# Reading a minibinder interface on an ATP-binding cassette protein

At the very end of the target chain sits an aspartate, facing two arginines and a tyrosine on the binder. The target is an ATP-binding cassette domain-containing protein from Oenococcus oeni, and our sequence may be just one domain of it.

Here is the target: MFRIQVDNLKFKLPNAADPLFVISHLVVKPGEKLAIIGPNETGKTSFLKALISKTESSQIKIHRTIAYVAQGEGFTSESGGEKVKCELNEAFDQHPDILLLDEPTANLDQENQNWLINQITHSRASILIVSHD

And here is the starting minibinder, 72 residues long: DPPLPNETPAERRRRLRRRMLRYLRRYRRRLRRAERRGEGNSLAGKRARLLAAVFKLDIDRGNYDIEIDYNQ

A model of the two together, with the target as the first chain:
């Protein structure tokens, strides 16, 4: 049984000759946690958005509920961090089958980061996390 | 990280586990370095803490059949 299946996905930006990324085969099972690590921010976020928008496409198969927490705007202020934590807490409280996290630590202090790690550890959701290397 | 030619499922699982262990060791080293420099709350330190936790969780649960860094 899977929560996410991707086969032969070739993602291209407009006007690009070559795909920005290629995924030949990816399966995420219930409860699995996946970190997607890379240097190119636009490719990783674009992949998460493709999962959201193509839940029934031939290359992407997702038959479950998805919650998505977008990357914060890069503010390091206390208020920006509390907004991101609030969004994360709301996403976890929905008990989704799939949770997509885009750079979730960027605006969190150490206490809230430890909180996030605990939430990921105990969640039954399949979680995909995008991060820079 | 696609399957290798003639690779058995068991061989693939072992290869993927070794890759996860490399990532876990990499991010644990980065975290320890950041903490020694008083930079545990830097962006790099926070990323290392999160990623090490995720890789350890997958390793502890035997979840090796997941592609990592599939970004070309």
């Amino acid at each position: 049984m899977f929560r996410i299946q991707v086969d032969n996905l070739k993602f291209k930006l407009p006007n690009a000759a070559d795909p920005l990324f290629v995924i030949s085969h990816l399966v995420v099972k219930p409860g699995e946690k996946l970190a997607i690590i890379g240097p190119n921010e636009t490719g990783k976020t674009s992949f998460l958005k493709a999962l959201i928008s193509k839940t029934e496409s031939s290359q992407i198969k997702i038959h479950r509920t998805i919650a998505y927490v977008a990357q914060g705007e890069g503010f390091t202020s206390e208020s920006g961090g509390e907004k991101v934590k609030c969004e994360l807490n709301e996403a976890f409280d929905q008990h989704p089958d799939i949770l997509l996290l885009d750079e979730p630590t960027a605006n969190l202090d150490q206490e809230n980061q430890n909180w996030l790690i605990n939430q990921i550890t105990h969640s039954r959701a399949s979680i995909l996390i995008v991060s820079h290397d | 990280d696609p399957p290798l030619p003639n690779e058995t499922p068991a061989e693939r699982r072992r290869r993927l586990r070794r890759r996860m262990l490399r990532y876990l060791r990499r991010y644990r080293r980065r975290l320890r370095r950041a903490e020694r420099r008083g930079e545990g709350n830097s962006l790099a330190g926070k990323r290392a803490r999160l990623l090490a936790a995720v890789f350890k969780l997958d390793i502890d649960r035997g979840n090796y059949d997941i592609e990592i860094d599939y970004n070309q």

Nothing here is measured in a lab: the structures are predicted, and each outcome is a model's rating of the interface.

The binder's first helix faces that aspartate, Asp133, its second helix lies across the site, and a strand runs alongside the target's strands. Each round mutates the baseline, the best design so far, and is compared with it.

## Round 1: Y27H/E67Y

Binder Tyr27, in the first helix, rests on target Ile37 and hydrogen-bonds to Asp133. Glu67, in the binder's strand, only grazes target His25, Leu26 and Leu34.

The modelled interface deteriorates sharply, and we keep the start. The variant cannot be placed reliably, so there are no new contacts to read. Histidine may be too short to reach Asp133, but we cannot separate the two mutations.

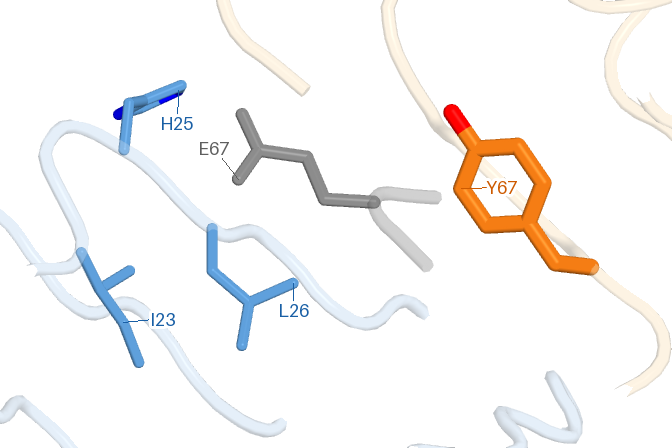
E67Y laid onto the earlier pose, with the old side chain gray, the new one orange, and target Ile23, His25 and Leu26 blue. Only one of the repeated predictions is pictured each time, with dashes for its possible hydrogen bonds; the description keeps to bonds found in a majority of the models.

## Round 2: Y27T/L50Y

Binder Tyr27 now becomes threonine. Leu50, which sits in the second helix against target Pro104 and Thr105, becomes tyrosine.

Again the modelled interface deteriorates badly, and both mutations are dropped. No dependable pose emerges. Threonine may fall short of target Asp133, tyrosine may crowd the leucine's space, or both.

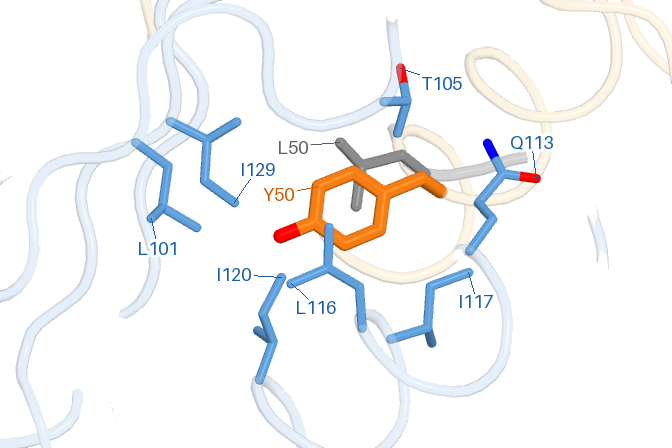
L50Y laid onto the earlier pose, near target Thr105, Leu116, Ile117 and Ile129.

## Round 3: K46N

From the second helix, binder Lys46 hydrogen-bonds to the backbone of target Thr105, Ala106 and Leu108, and also contacts Gln113.

This single mutation brings a large deterioration in the modelled interface, so lysine stays. The binder's placement becomes uncertain. Lysine's long, positively charged arm probably reaches the loop's carbonyl oxygens in a way that short, neutral asparagine cannot.

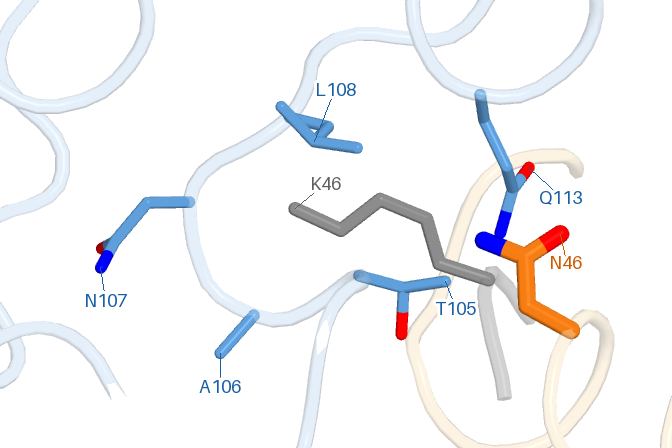
K46N laid onto the earlier pose, beside target Thr105, Ala106, Leu108 and Gln113.

## Round 4: D58N/Y70F

Binder Asp58, in the second helix, brushes target Lys33. Tyr70, in the loop after the binder's strand, makes only glancing contact with target Phe21 and Ile23.

The modelled interface improves greatly, and this pair enters the baseline. Asn58 hydrogen-bonds to the backbone of Lys33. Phe70 settles among target Phe21, Ile36, Thr42, Gly43, Lys44 and Phe47, and pairs its backbone with Ile37. Elsewhere, binder Arg47 gains a bond to the backbone of target His132, while binder Tyr27 leaves Ile37.

An amide can donate a hydrogen bond where a carboxylate cannot, and a ring without a hydroxyl is easier to bury. Either could explain the gain.

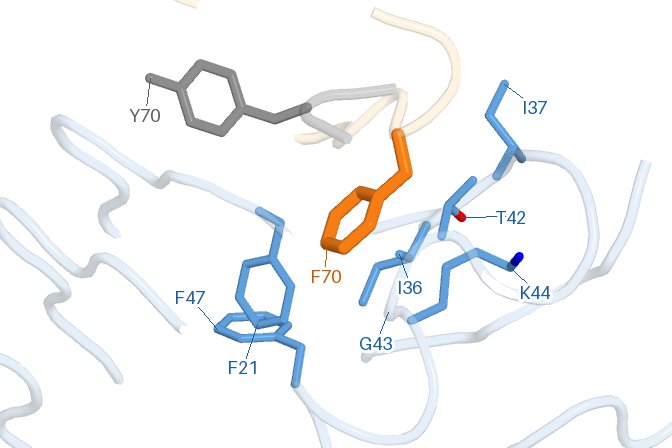
Y70F, with the old binder laid onto the new pose, among target Phe21, Ile36, Thr42, Lys44 and Phe47.

## Round 5: E67V/I68F

In the binder's strand, Glu67 skims target Leu34 and Ala35. Its neighbour Ile68 lies against target Leu26, Leu34 and Ile36, with backbone bonds to Ala35 and Ile37.

We see the modelled interface improve, and carry both mutations forward. Val67 still makes only light contact, and Phe68 keeps the backbone bonds while its ring turns to target Ile23. Binder Val54 also meets target Ile129. Trading glutamate for an uncharged, strand-favoring residue may steady the pairing, though neither mutation is tested alone.

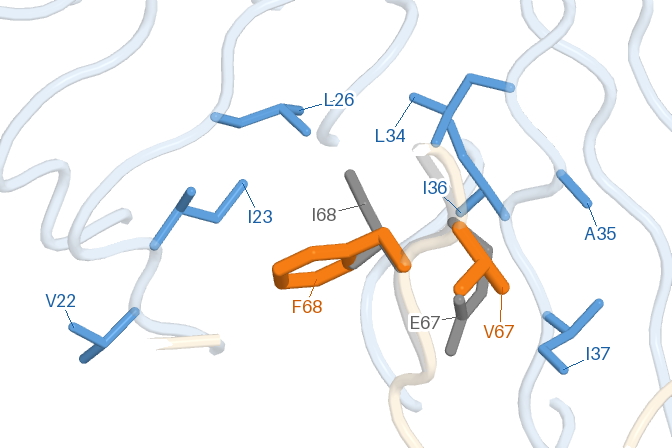
I68F and E67V beside target Ile23, Leu26 and the strand from Leu34 to Ile37.

## Round 6: I66K

Binder Ile66, earlier in the strand, leans on target Val28, Glu32 and Leu34.

With lysine, the modelled interface improves, giving us a new baseline. Lys66 still touches Glu32 and Leu34, and adds a salt bridge to Glu32, a hydrogen bond to the backbone of target Val27, and backbone pairing with Ala35. The charge suits its acidic neighbour, but the gain may owe as much to the extended strand pairing.

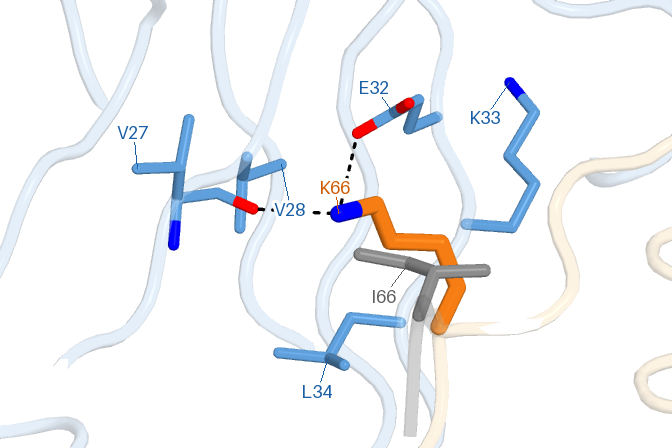
I66K next to target Val27, Val28, Glu32 and Leu34.

## Round 7: K66A/F68I

Alanine replaces binder Lys66, the partner of target Glu32, while binder Phe68, on target Ile23, returns to isoleucine.

The modelled interface holds level, and the baseline stands. Ala66 loses the salt bridge but keeps Leu34 and the Ala35 pairing, and Ile68 regains its earlier contacts. Perhaps the backbone matters more than these side chains, or perhaps the mutations offset each other.

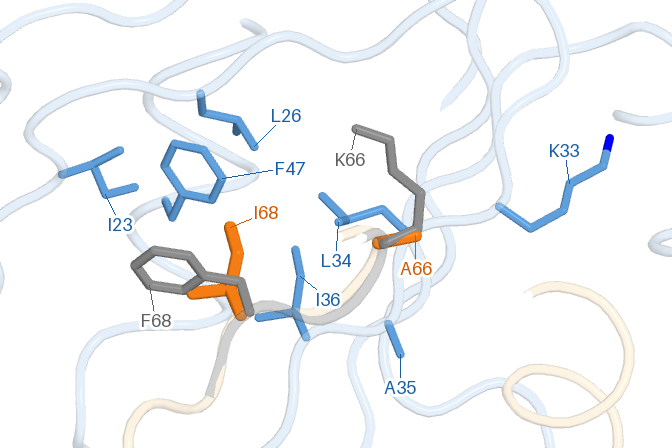
F68I and K66A with target Ile23, Leu26, Leu34, Ala35 and Ile36.

## Round 8: R47Q/N71K

Binder Arg47, in the second helix, forms a salt bridge with target Glu103 and bonds to the backbone of His132. Asn71, in the binder's tail, touches target Pro39 and hydrogen-bonds to Asp133.

Little changes in the modelled interface, so neither mutation is kept. Gln47 hydrogen-bonds to both of arginine's partners, and Lys71 retains only Pro39. A neutral hydrogen bond to Glu103 appears to be enough.

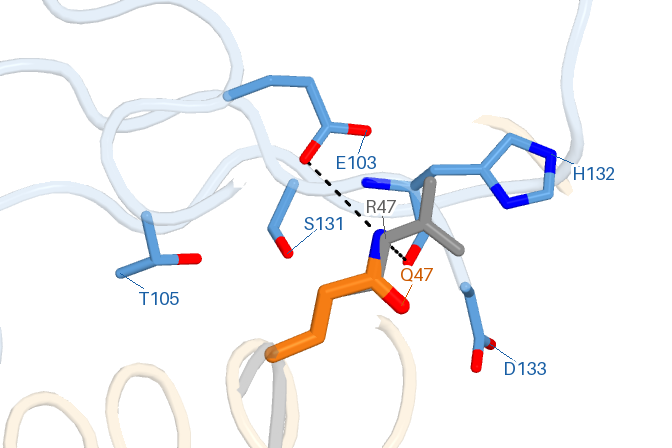
R47Q facing target Glu103, His132 and Asp133.

## Round 9: R47Y

The same binder arginine, between target Glu103 and His132, becomes tyrosine.

The modelled interface is about as good as before, and arginine remains. Tyr47 hydrogen-bonds to Glu103 and rests against His132, which again suggests that the positive charge is dispensable.

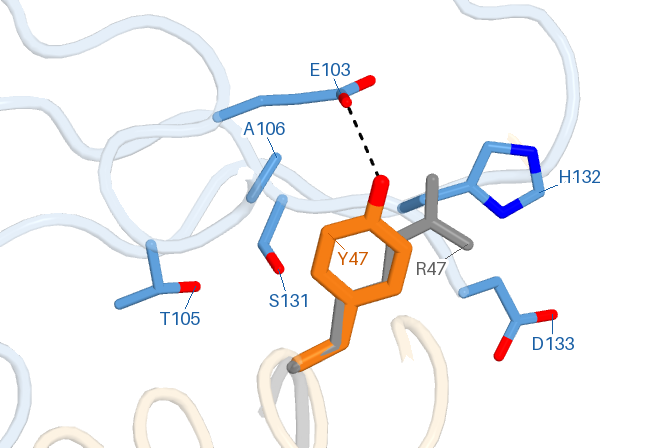
R47Y near target Glu103, Thr105 and His132.

## Round 10: R47Y/F68N

That tyrosine now comes with asparagine in place of binder Phe68, whose ring lies on target Ile23.

Once more the modelled interface is steady, and we keep the baseline. Tyr47 behaves as before. Asn68 gives up Ile23 but preserves the backbone bonds to target Ala35 and Ile37, so the ring probably contributes little.

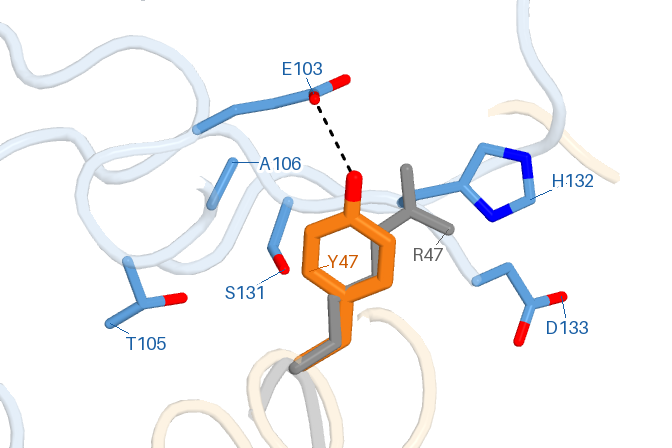
R47Y in the double mutant, with target Glu103, Ala106 and His132.

## Round 11: D69M

Asp69, in the binder's strand, touches target Ile37 and sits near the like-charged Asp133.

Methionine leaves the modelled interface essentially unchanged and is not adopted. It keeps the Ile37 contact and removes the charge. Around Ile37, binder Phe55 gains contact while binder Tyr23 and Val67 lose it. The repulsion may be mild, or this reshuffling may cancel the relief.

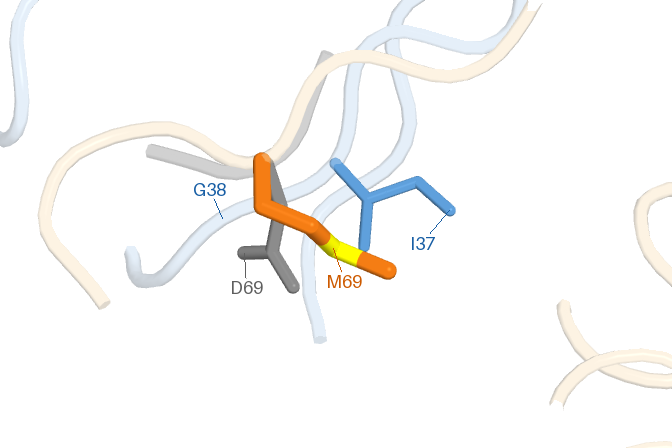
D69M beside target Ile37 and Gly38.

## Round 12: R61T/F68V

Binder Arg61, late in the second helix, bonds to the backbone of target Thr121 but lies near positively charged Lys33. It changes together with binder Phe68, the ring on target Ile23.

The modelled interface neither improves nor deteriorates, leaving the baseline in place. Thr61 makes no lasting contact, while Val68 reaches target Leu26 and Leu34 with its backbone pairing intact. Losing both a hydrogen bond and a repulsion may be an even trade.

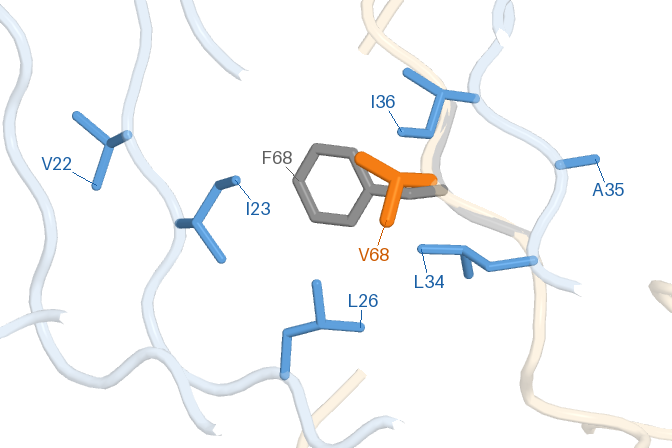
F68V among target Ile23, Leu26, Leu34 and Ile36.

## Round 13: F70M

Binder Phe70 occupies the hollow lined by target Phe21, Ile36, Thr42, Gly43 and Lys44.

We get a comparable modelled interface and retain phenylalanine. Met70 touches all of these except Gly43 and keeps the backbone bond to target Ile37. A flexible hydrophobic chain can apparently stand in for the ring.

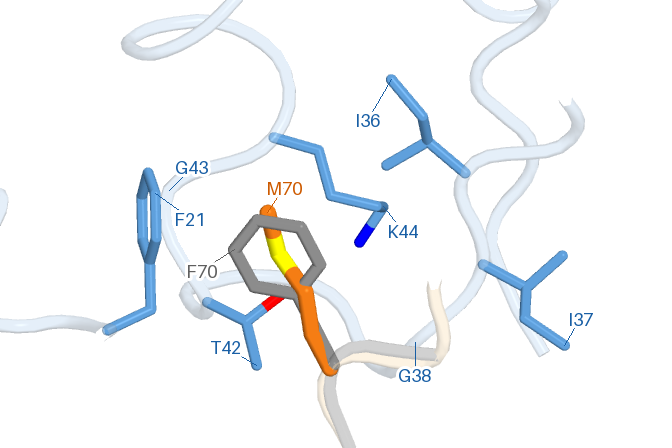
F70M surrounded by target Phe21, Ile36, Thr42, Gly43 and Lys44.

## Round 14: L57Y

Leu57, in the binder's second helix, rests against target Thr121.

There is no appreciable change in the modelled interface, and leucine stays. Tyr57 spans target Lys33 and Thr121, while binder Arg61 loses its Thr121 bond and its closeness to Lys33. This spot seems to have room for a larger residue without rewarding it.

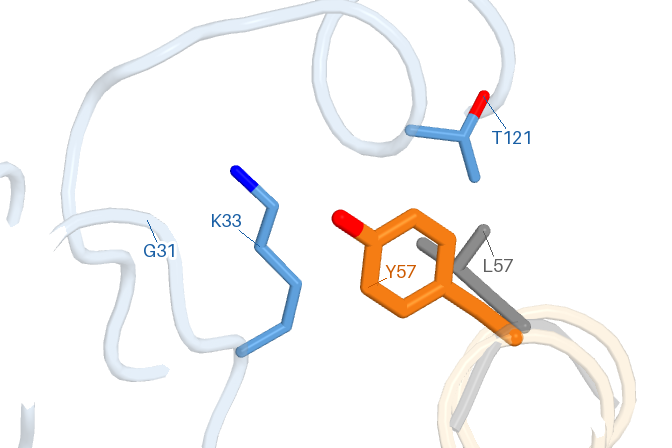
L57Y near target Gly31, Lys33 and Thr121.

## Round 15: L50Q/L51V

These leucines are neighbours in the binder's second helix. Leu50 contacts target Pro104 and Thr105, and Leu51 contacts target Ile37 and Ser131.

The modelled interface comes out much the same, so the baseline continues. Gln50 keeps Thr105, Val51 keeps Ile37, and binder Tyr27 returns to Ile37. That return may compensate for the lost packing, but the contacts do not settle it.

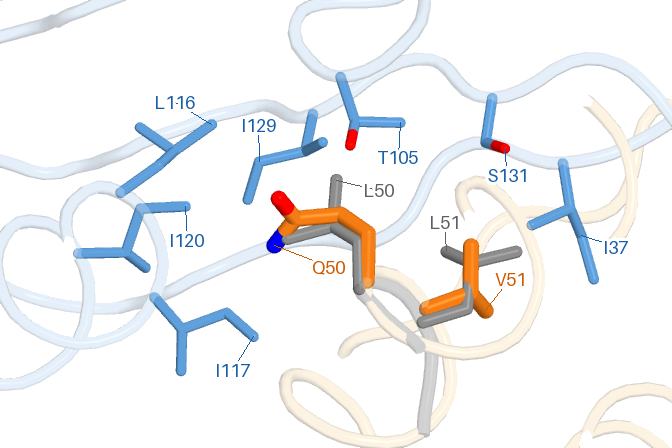
L50Q and L51V with target Ile37, Thr105, Ile129 and Ser131.

## Round 16: Y27R/V67Y

In the baseline, binder Tyr27 hydrogen-bonds to target Asp133, and binder Val67 touches target Ile37.

The modelled interface stays on a par, and neither mutation goes forward. Arg27 forms a salt bridge with Asp133, and Tyr67 lies on target Ala35. Arginine plausibly has the reach that histidine and threonine lack. Tolerance of Tyr67 also casts suspicion on Y27H in round 1, although the baseline has changed since.

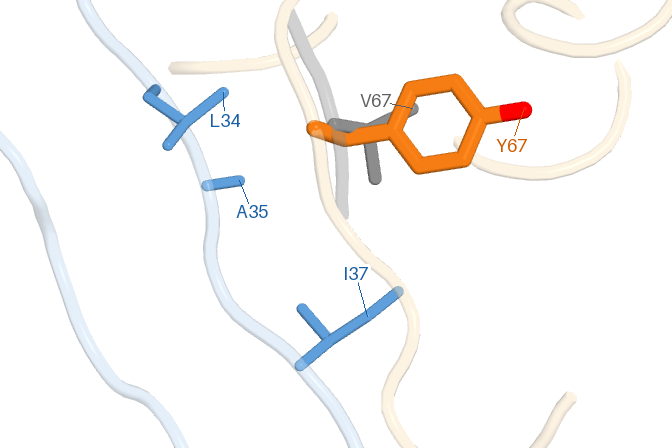
V67Y alongside target Leu34, Ala35 and Ile37.

## Round 17: Y27R/F70V

Arginine again replaces binder Tyr27 opposite target Asp133, and valine replaces binder Phe70 in the hollow by target Phe21.

No clear difference appears in the modelled interface, and the baseline is retained. Arg27 repeats its salt bridge. Val70 keeps target Phe21, Thr42, Lys44 and the Ile37 backbone bond, and binder Phe68 now also touches Phe21. A smaller nonpolar residue seems sufficient, perhaps with that help.

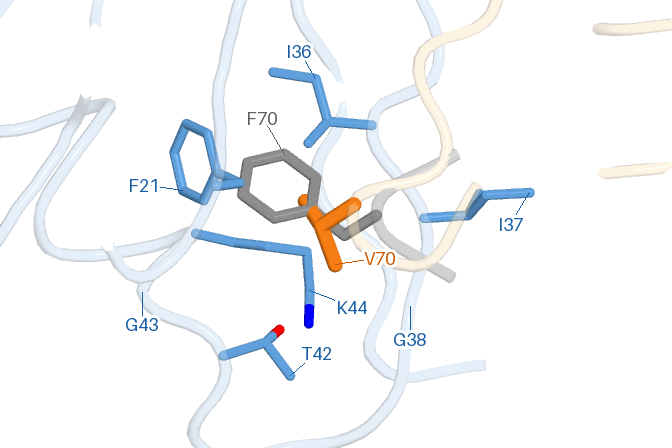
F70V among target Phe21, Ile36, Thr42 and Lys44.

## The design with D58N/I66K/E67V/I68F/Y70F

The best design in the series comes from round 6, with a modelled interface greatly improved over the start.

Its sequence is: DPPLPNETPAERRRRLRRRMLRYLRRYRRRLRRAERRGEGNSLAGKRARLLAAVFKLNIDRGNYDKVFDFNQ

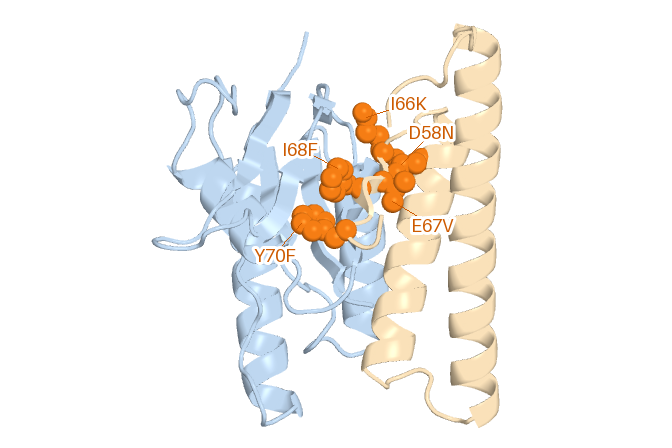
The whole final complex, with the target pale blue, the binder pale orange and the side chains that differ from the start as orange spheres.

So what does this target want? The predictions favor lysine at binder position 46, bonding to the target's loop backbone around Ala106 and Leu108. They favor a long hydrogen-bond donor, tyrosine or arginine, at binder position 27, opposite target Asp133.

They also favor a binder strand paired with target Ala35 and Ile37, with an uncharged residue at 67 and considerable freedom at 68. At 66, lysine is preferred to isoleucine, though its salt bridge may be optional. A nonpolar side chain at binder position 70 and asparagine at 58 are favored as a pair. At binder position 47, arginine, glutamine and tyrosine all serve to bond with target Glu103.

The clearest thing to avoid, by these predictions, is shortening binder Lys46 to asparagine. Short residues at 27 and a bulky ring at 50 are also suspect, though that evidence comes only from paired mutations.